The target is bacterial ammonia monooxygenase.

Target sequence: MKLRRWGDRAGEREGLTFWCPGCQGPHAVTTRGPGAWTFNGDLDAPVFSPSVLVQAEYPDGRRVCHSFVGMGGAPAGHIVFLSDCTHALAGQTVPLPDWPGT

Starting nanobody, numbered sequentially along the chain: QWQLVESGGGLVQAGGSLRLSCTASGFTGPPAVMAWYRQTAGNEREWVAFIEINGYADYAKSVKGRFTISRDNAKNTVYLQMNSLKPEDTAVYYCATWRQRRGTNEYYQYWGQGTPVTVSS

Backbone model:
């Protein structure tokens, strides 16, 4: 399973999580509300639009993970990391993995 | 202002237990995702456990069966119950969450300050 669905009790927020192999951790997208991503509805070959940009502040500088899932040069079932990523997969396209616990 | 405050770390003998807590403030509601990571000297932070707002949880292989993540959404708090501790579990444990800026497709990942855990043999 590549995606996990989430939603709060009130139903006001919902989205999907995926395992990012570049960050070795979860990333989330929202699929309803302001700033939501579009999602093609395919749990095995997801496409999110626009790109997924995650930023974090570390003591030694900022970390960036910037990707397209299923688009922007990534084939179906793949994720492409843009060159501004600060992790080892910058500039690479890899299969979107299953969650490590599945 | 987002803030994550961890507590509950300390010194424990192998086979013992600890319960870590992380309280998030500055949210307008409970975060969709909270996680625990850990870091040893000279290494990158490694993922330990993850919990979604619905209570679904997952774990790194090295801790599955020994650690349990849980959350109390009314308190915006995530817990990590660590049982059967081993010296290999010695690390600084960090709480993490992700926040989307309203009206954007940008996420910011936030870390707590870390809580040190030492497991003696």
């Amino acid at each position: 399973m590549k995606l996990r669905r989430w939603g709060d009790r009130a139903g006001e927020r919902e989205g999907l999580t995926f395992w990012c192999p570049g960050c070795q951790g979860p990333h989330a997208v929202t699929t309803r509300g302001p700033g939501a991503w579009t999602f093609n509805g395919d749990l095995d070959a997801p496409v999110f639009s626009p790109s997924v940009l995650v930023q974090a502040e570390y003591p030694d500088g900022r970390r960036v993970c910037h990707s397209f899932v299923g688009m922007g040069g990534a084939p179906a079932g793949h994720i492409v990391f843009l060159s501004d990523c600060t992790h080892a997969l910058a500039g690479q396209t890899v299969p979107l993995p299953d969650w490590p616990g599945t | 202002q987002w803030q994550l405050v961890e507590s509950g770390g300390g010194l424990v003998q192998a086979g013992g237990s600890l319960r870590l807590s992380c309280t998030a403030s500055g949210f307008t509601g409970p975060p969709a995702v909270m996680a625990w990571y850990r870091q040893t000297a000279g290494n990158e932070r490694e993922w330990v456990a993850f919990i979604e707002i619905n209570g679904y949880a997952d774990y790194a292989k090295s801790v599955k069966g020994r650690f349990t993540i849980s959350r109390d959404n009314a308190k915006n708090t995530v817990y990590l119950q660590m049982n059967s501790l081993k010296p290999e579990d010695t690390a600084v444990y960090y709480c993490a969450t992700w926040r989307q800026r309203r009206g954007t497709n940008e996420y910011y990942q936030y870390w707590g300050q870390g809580t040190p855990v030492t497991v003696s043999s």

Every judgment of binding here, like every structure, comes from computation rather than measurement.

## Trial 1: Ala32→Leu

In the binder's CDR1, Ala32 rests against target Trp6. With leucine there, the nanobody is predicted to bind worse, so the starting sequence remains the working design. No reliable pose emerges, possibly because the space beside Trp6 cannot hold a larger side chain.

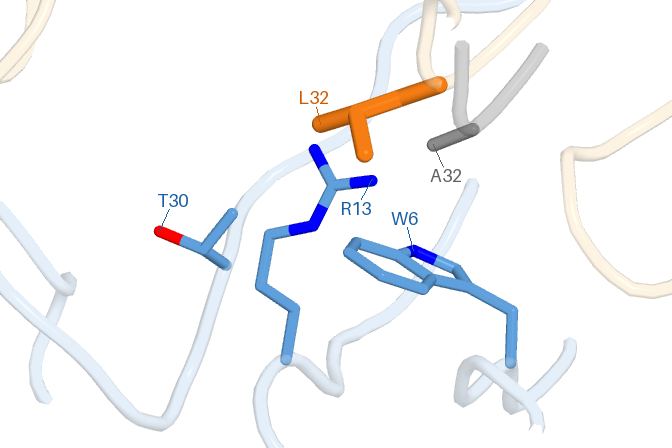
Ala32→Leu with target Trp6, Arg13 and Thr30, showing the old side chain in gray, the new one in orange and target residues in blue. Throughout, dashed lines are the polar contacts of just the one model drawn; the text counts only contacts that most of the models share.

## Trial 2: Pro31→Ile

Pro31, also in CDR1, only grazes target Arg13. Isoleucine is computed to be unfavorable and is dropped. The complex cannot be modelled with confidence. Since proline restricts the backbone, its value here may lie in shaping the loop.

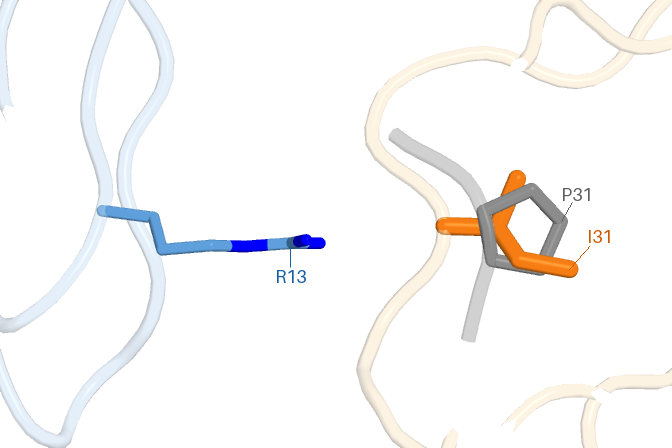
Pro31→Ile beside target Arg13.

## Trial 3: Pro30→Arg

The backbone of CDR1's Pro30 hydrogen-bonds to target Arg13. Arginine leaves predicted binding about the same, and proline stays. The new residue loses that bond and only brushes Arg13, suggesting that the bond is dispensable.

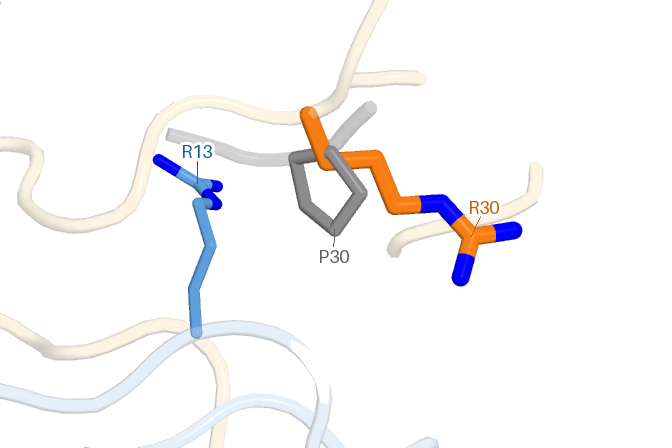
Pro30→Arg beside target Arg13.

## Trial 4: Ile53→Val

Ile53 in CDR2 lies against target Asp8. The valine variant is predicted to bind worse and is set aside. Its placement on the target is uncertain, but valine is one carbon smaller and may lack the reach to maintain the packing.

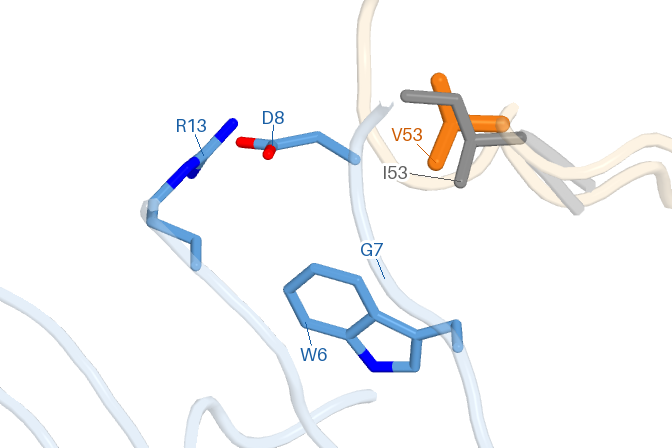
Ile53→Val with target Trp6, Gly7, Asp8 and Arg13.

## Trial 5: Glu106→Lys

This edit reverses the charge of Glu106, a CDR3 residue touching target Leu53. Computed binding hardly moves, so the working design keeps glutamate. Lysine touches Leu53 too, probably through the hydrocarbon stem that both side chains offer.

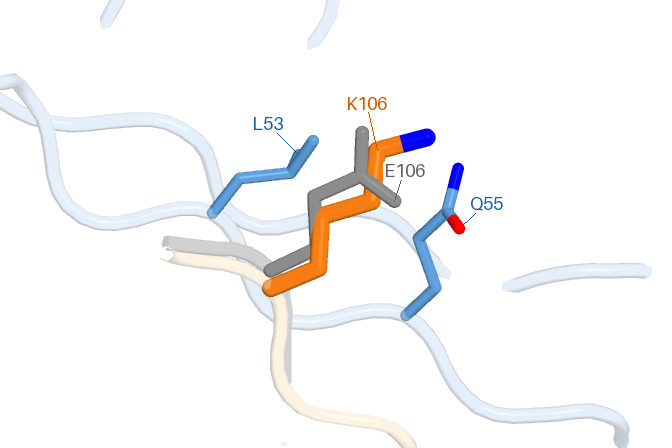
Glu106→Lys with target Leu53 and Gln55.

## Trial 6: Ala32→Trp

The binder's Ala32, next to target Trp6, now trades its methyl group for a large aromatic side chain. The edit is computed to be unfavorable, and alanine stays. As with leucine, there is no dependable pose, which strengthens the inference that room is limited.

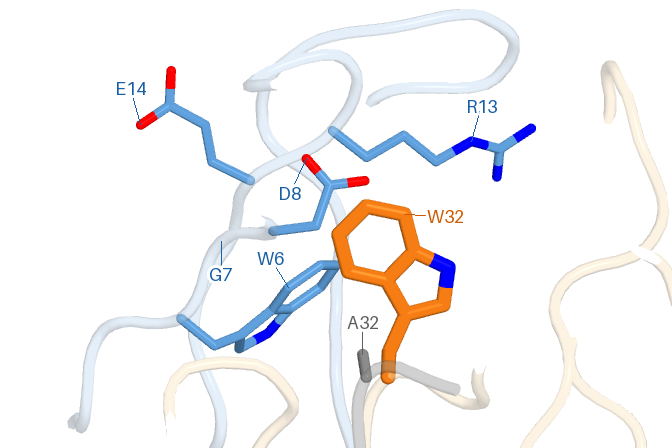
Ala32→Trp with target Trp6, Gly7, Asp8, Arg13 and Glu14.

## Trial 7: Tyr108→Ile

Tyr108 in CDR3 leans on target Gln55. Isoleucine is predicted to be neutral and is not kept. It scarcely reaches Gln55, but binder Glu106 gains a hydrogen bond to that residue, and binder Glu52 settles against target Thr17. These gains may offset the lost packing.

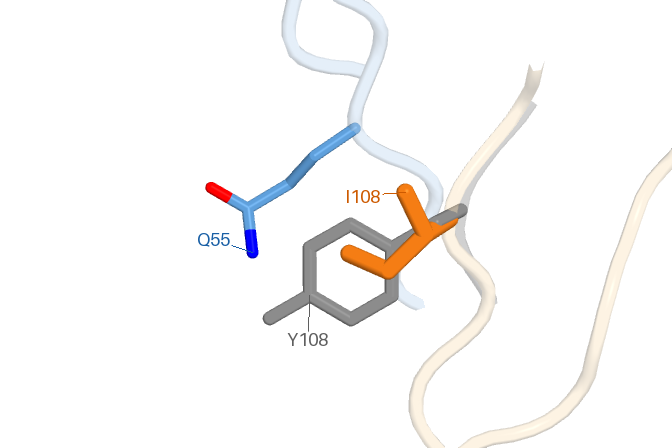
Tyr108→Ile beside target Gln55.

## Trial 8: Gln109→Tyr

CDR3's Gln109 pairs backbone to backbone with target Gln55 and contacts target Ala56. With tyrosine, the design is predicted to bind worse, so glutamine remains. No trustworthy pose is available to explain this, though a bulky ring might disturb the backbone pairing.

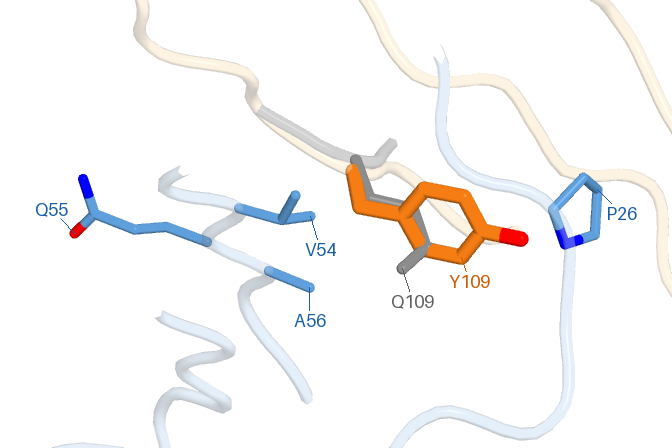
Gln109→Tyr with target Pro26, Val54, Gln55 and Ala56.

## Trial 9: Gly103→Ser

Gly103 in CDR3 makes only glancing contact with target Pro34 and Gly35. Serine is computed to be unfavorable and is discarded. The variant's binding mode is unresolved. The loop may need a backbone conformation, or a close approach, that glycine allows more readily.

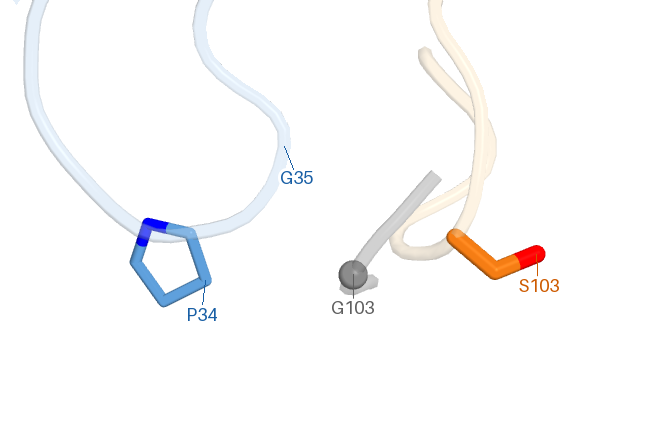
Gly103→Ser, laid onto the working design's pose, with target Pro34 and Gly35.

## Trial 10: Glu52→Asp

Glu52 in CDR2 sits against target Trp6 and hydrogen-bonds to target Thr17. The aspartate variant is predicted to bind far better and becomes the working design.

Asp52 keeps the Trp6 contact but gives up the hydrogen bond. Meanwhile, binder Ile53 reaches Trp6, and the binder's framework Trp47 gains contact with target Gly25 and Pro26. The charge is unchanged, so length is the likely cause: removing one methylene may let the neighboring hydrophobic residues seat more closely.

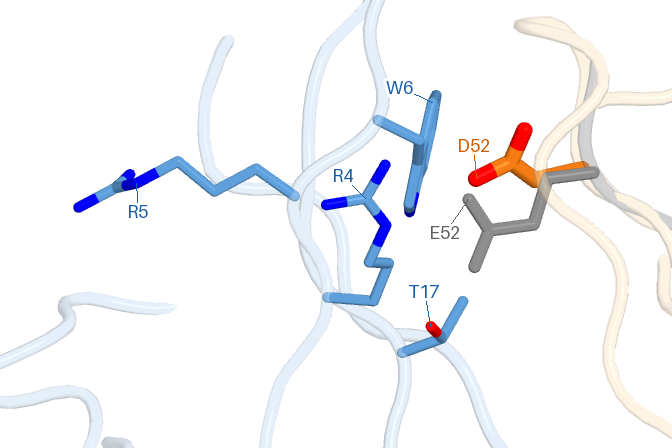
Glu52→Asp with target Arg4, Arg5, Trp6 and Thr17.

## Trial 11: Trp98→Leu

Near the start of CDR3, Trp98 contacts target Pro26. Leucine is computed to be favorable and joins Asp52 in the working design.

Leu98 lies farther along the same target strand, against His27 and Ala28. Binder Tyr108 picks up contact with target Ala56, which binder Gln109 loses, and a hydrogen bond to target Glu57. The smaller, still hydrophobic side chain may fit this strand more comfortably and let CDR3 adjust.

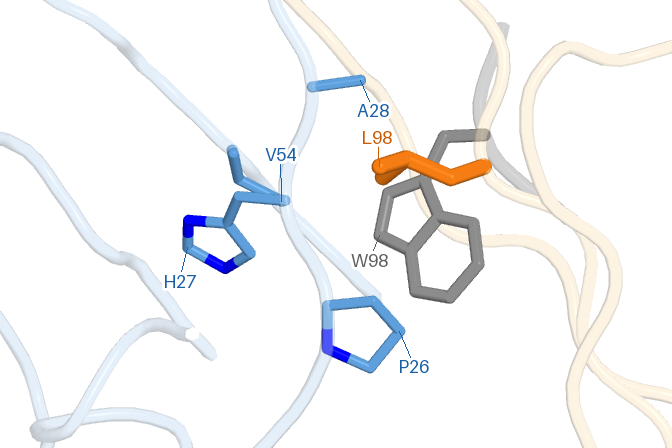
Trp98→Leu with target Pro26, His27, Ala28 and Val54.

## Trial 12: Tyr107→Glu

CDR3's Tyr107 nestles among target Ala28, Trp37 and Val54, while its backbone hydrogen-bonds to those of target Leu53 and Gln55. With glutamate, the design is predicted to bind about as well, and tyrosine is retained.

Glu107 preserves all of these contacts except Ala28. Binder Glu106 loses target Leu53, and binder Tyr108 exchanges its Ala56 contact and Glu57 hydrogen bond for a bond to target Gln55. The tolerance suggests that backbone pairing matters more here than the ring.

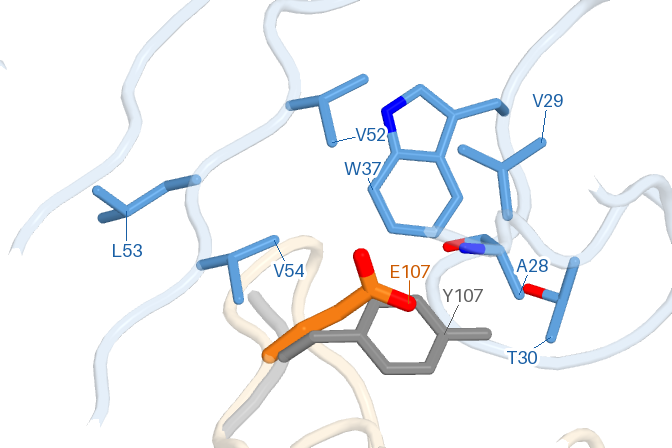
Tyr107→Glu with target residues including Ala28, Trp37, Leu53 and Val54.

## Trial 13: Tyr108→Arg

In the working design, Tyr108 now spans target Gln55, Ala56 and Glu57, hydrogen-bonding to the last. The arginine variant is predicted to bind better, and the edit is carried forward.

Arg108 itself only skims Gln55. Binder Gln100 gains a hydrogen bond to the backbone of target Pro34, and binder Glu106 gains one to Gln55. Binder Tyr107 trades target Val54 for Val29, while binder Asp58 loses target Trp99.

These contacts do not clearly explain the gain, since the Glu106 bond also appears with the neutral isoleucine edit. Longer-range attraction to Glu57 is plausible, although no salt bridge is modelled.

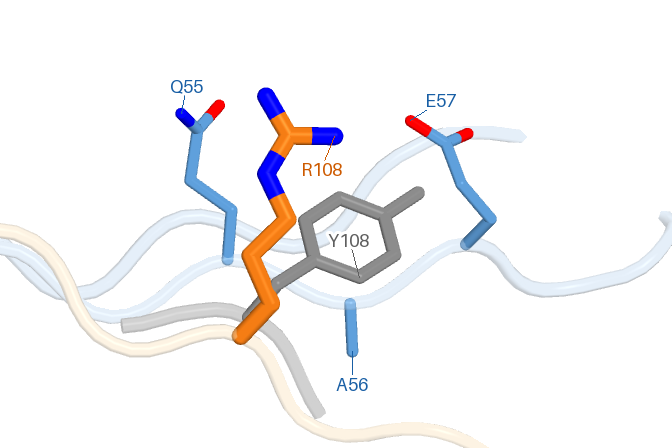
Tyr108→Arg with target Gln55, Ala56 and Glu57.

## Trial 14: Phe50→Tyr

Phe50 in CDR2 presses against target Pro26 and Trp99. Adding a hydroxyl is computed to be neutral, so phenylalanine stays. Tyrosine keeps both contacts, suggesting that the shared ring is what counts. Binder Tyr56 and Asp58 gain a hydrogen bond and a salt bridge, respectively, with target Arg4, while binder Trp47 loses target Pro100.

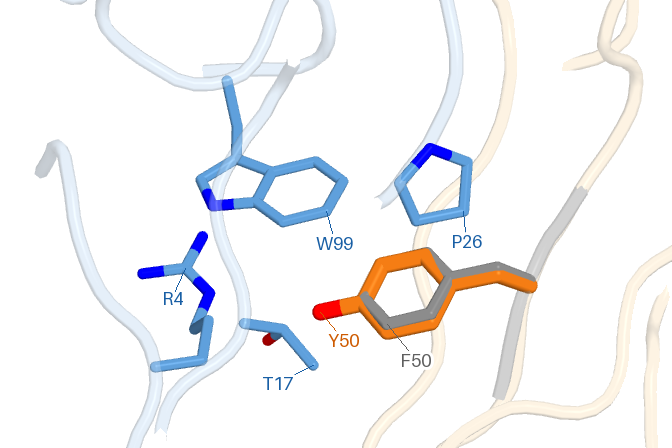
Phe50→Tyr with target Arg4, Thr17, Pro26 and Trp99.

## Trial 15: Thr104→Val

Thr104 in CDR3 lightly brushes target Gly35 and Trp37. Predicted binding is essentially unchanged with valine, which is not adopted. Its contacts are just as faint, although binder Asn105 adds a hydrogen bond to the backbone of target Ala36. The threonine hydroxyl appears to contribute little.

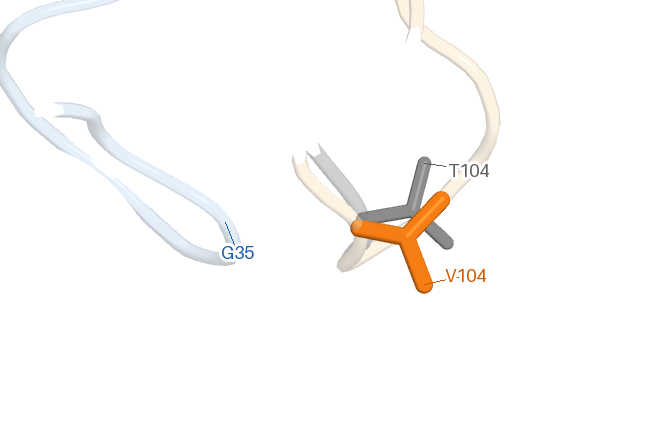
Thr104→Val beside target Gly35.

## Trial 16: Gln109→Ile

Binder Gln109 now meets the target through its backbone pairing with Gln55. The isoleucine variant is predicted to bind similarly, leaving the working design as it is. Ile109 keeps the pairing and adds contact with target Val54 and Ala56, while binder Val33 loses target Pro26. The changes may cancel.

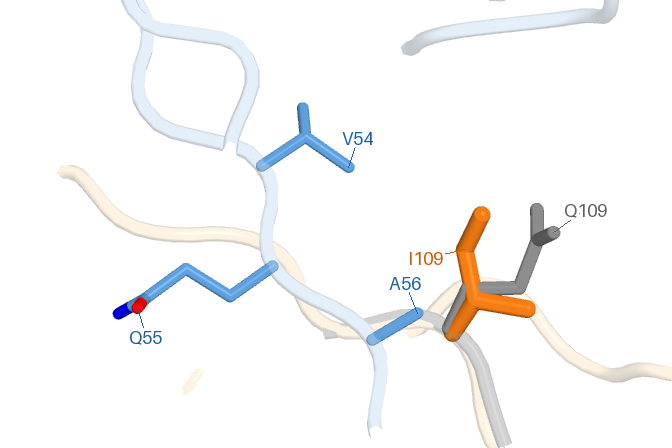
Gln109→Ile with target Val54, Gln55 and Ala56.

## What the predictions favor

The best design carries Glu52→Asp, Trp98→Leu and Tyr108→Arg. It is predicted to bind far better than the start, with a confidently modelled interface.

Final sequence: QWQLVESGGGLVQAGGSLRLSCTASGFTGPPAVMAWYRQTAGNEREWVAFIDINGYADYAKSVKGRFTISRDNAKNTVYLQMNSLKPEDTAVYYCATLRQRRGTNEYRQYWGQGTPVTVSS

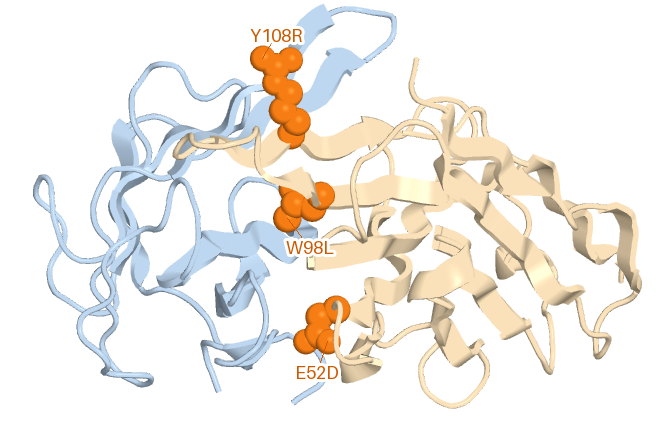
The final complex, with the target in pale blue, the binder in pale orange and the side chains that differ from the start as orange spheres.

Around target Trp6, the predictions favor a close fit from the binder: small Ala32, short acidic Asp52 and hydrophobic Ile53. Shortening residue 52 gives the largest computed gain despite costing a hydrogen bond. The binder's aromatic Trp47 and Phe50 together cover target Trp19, Pro26, Trp99 and Pro100, and tyrosine also serves at position 50.

In CDR3, the predictions favor leucine over tryptophan at 98, facing target His27 and Ala28, and arginine over tyrosine at 108. Binder residues 107 and 109 pair with the backbone of the target strand at Leu53 and Gln55, and the tolerated edits at those positions preserve this pairing. Polar binder residues Gln100 and Asn105 bond to the target loop around Gly35, while framework Arg45 and Trp111 meet target Tyr58. Like Trp47, these are untested, so their importance is inferred from contacts alone.

Binder positions 30, 104 and 106 accept the substitutions tried, with no predicted benefit. The predictions argue against adding bulk at 32, shortening Ile53 to valine, placing tyrosine at 109, and giving up Pro31 or Gly103, which may shape their loops while hardly contacting the target.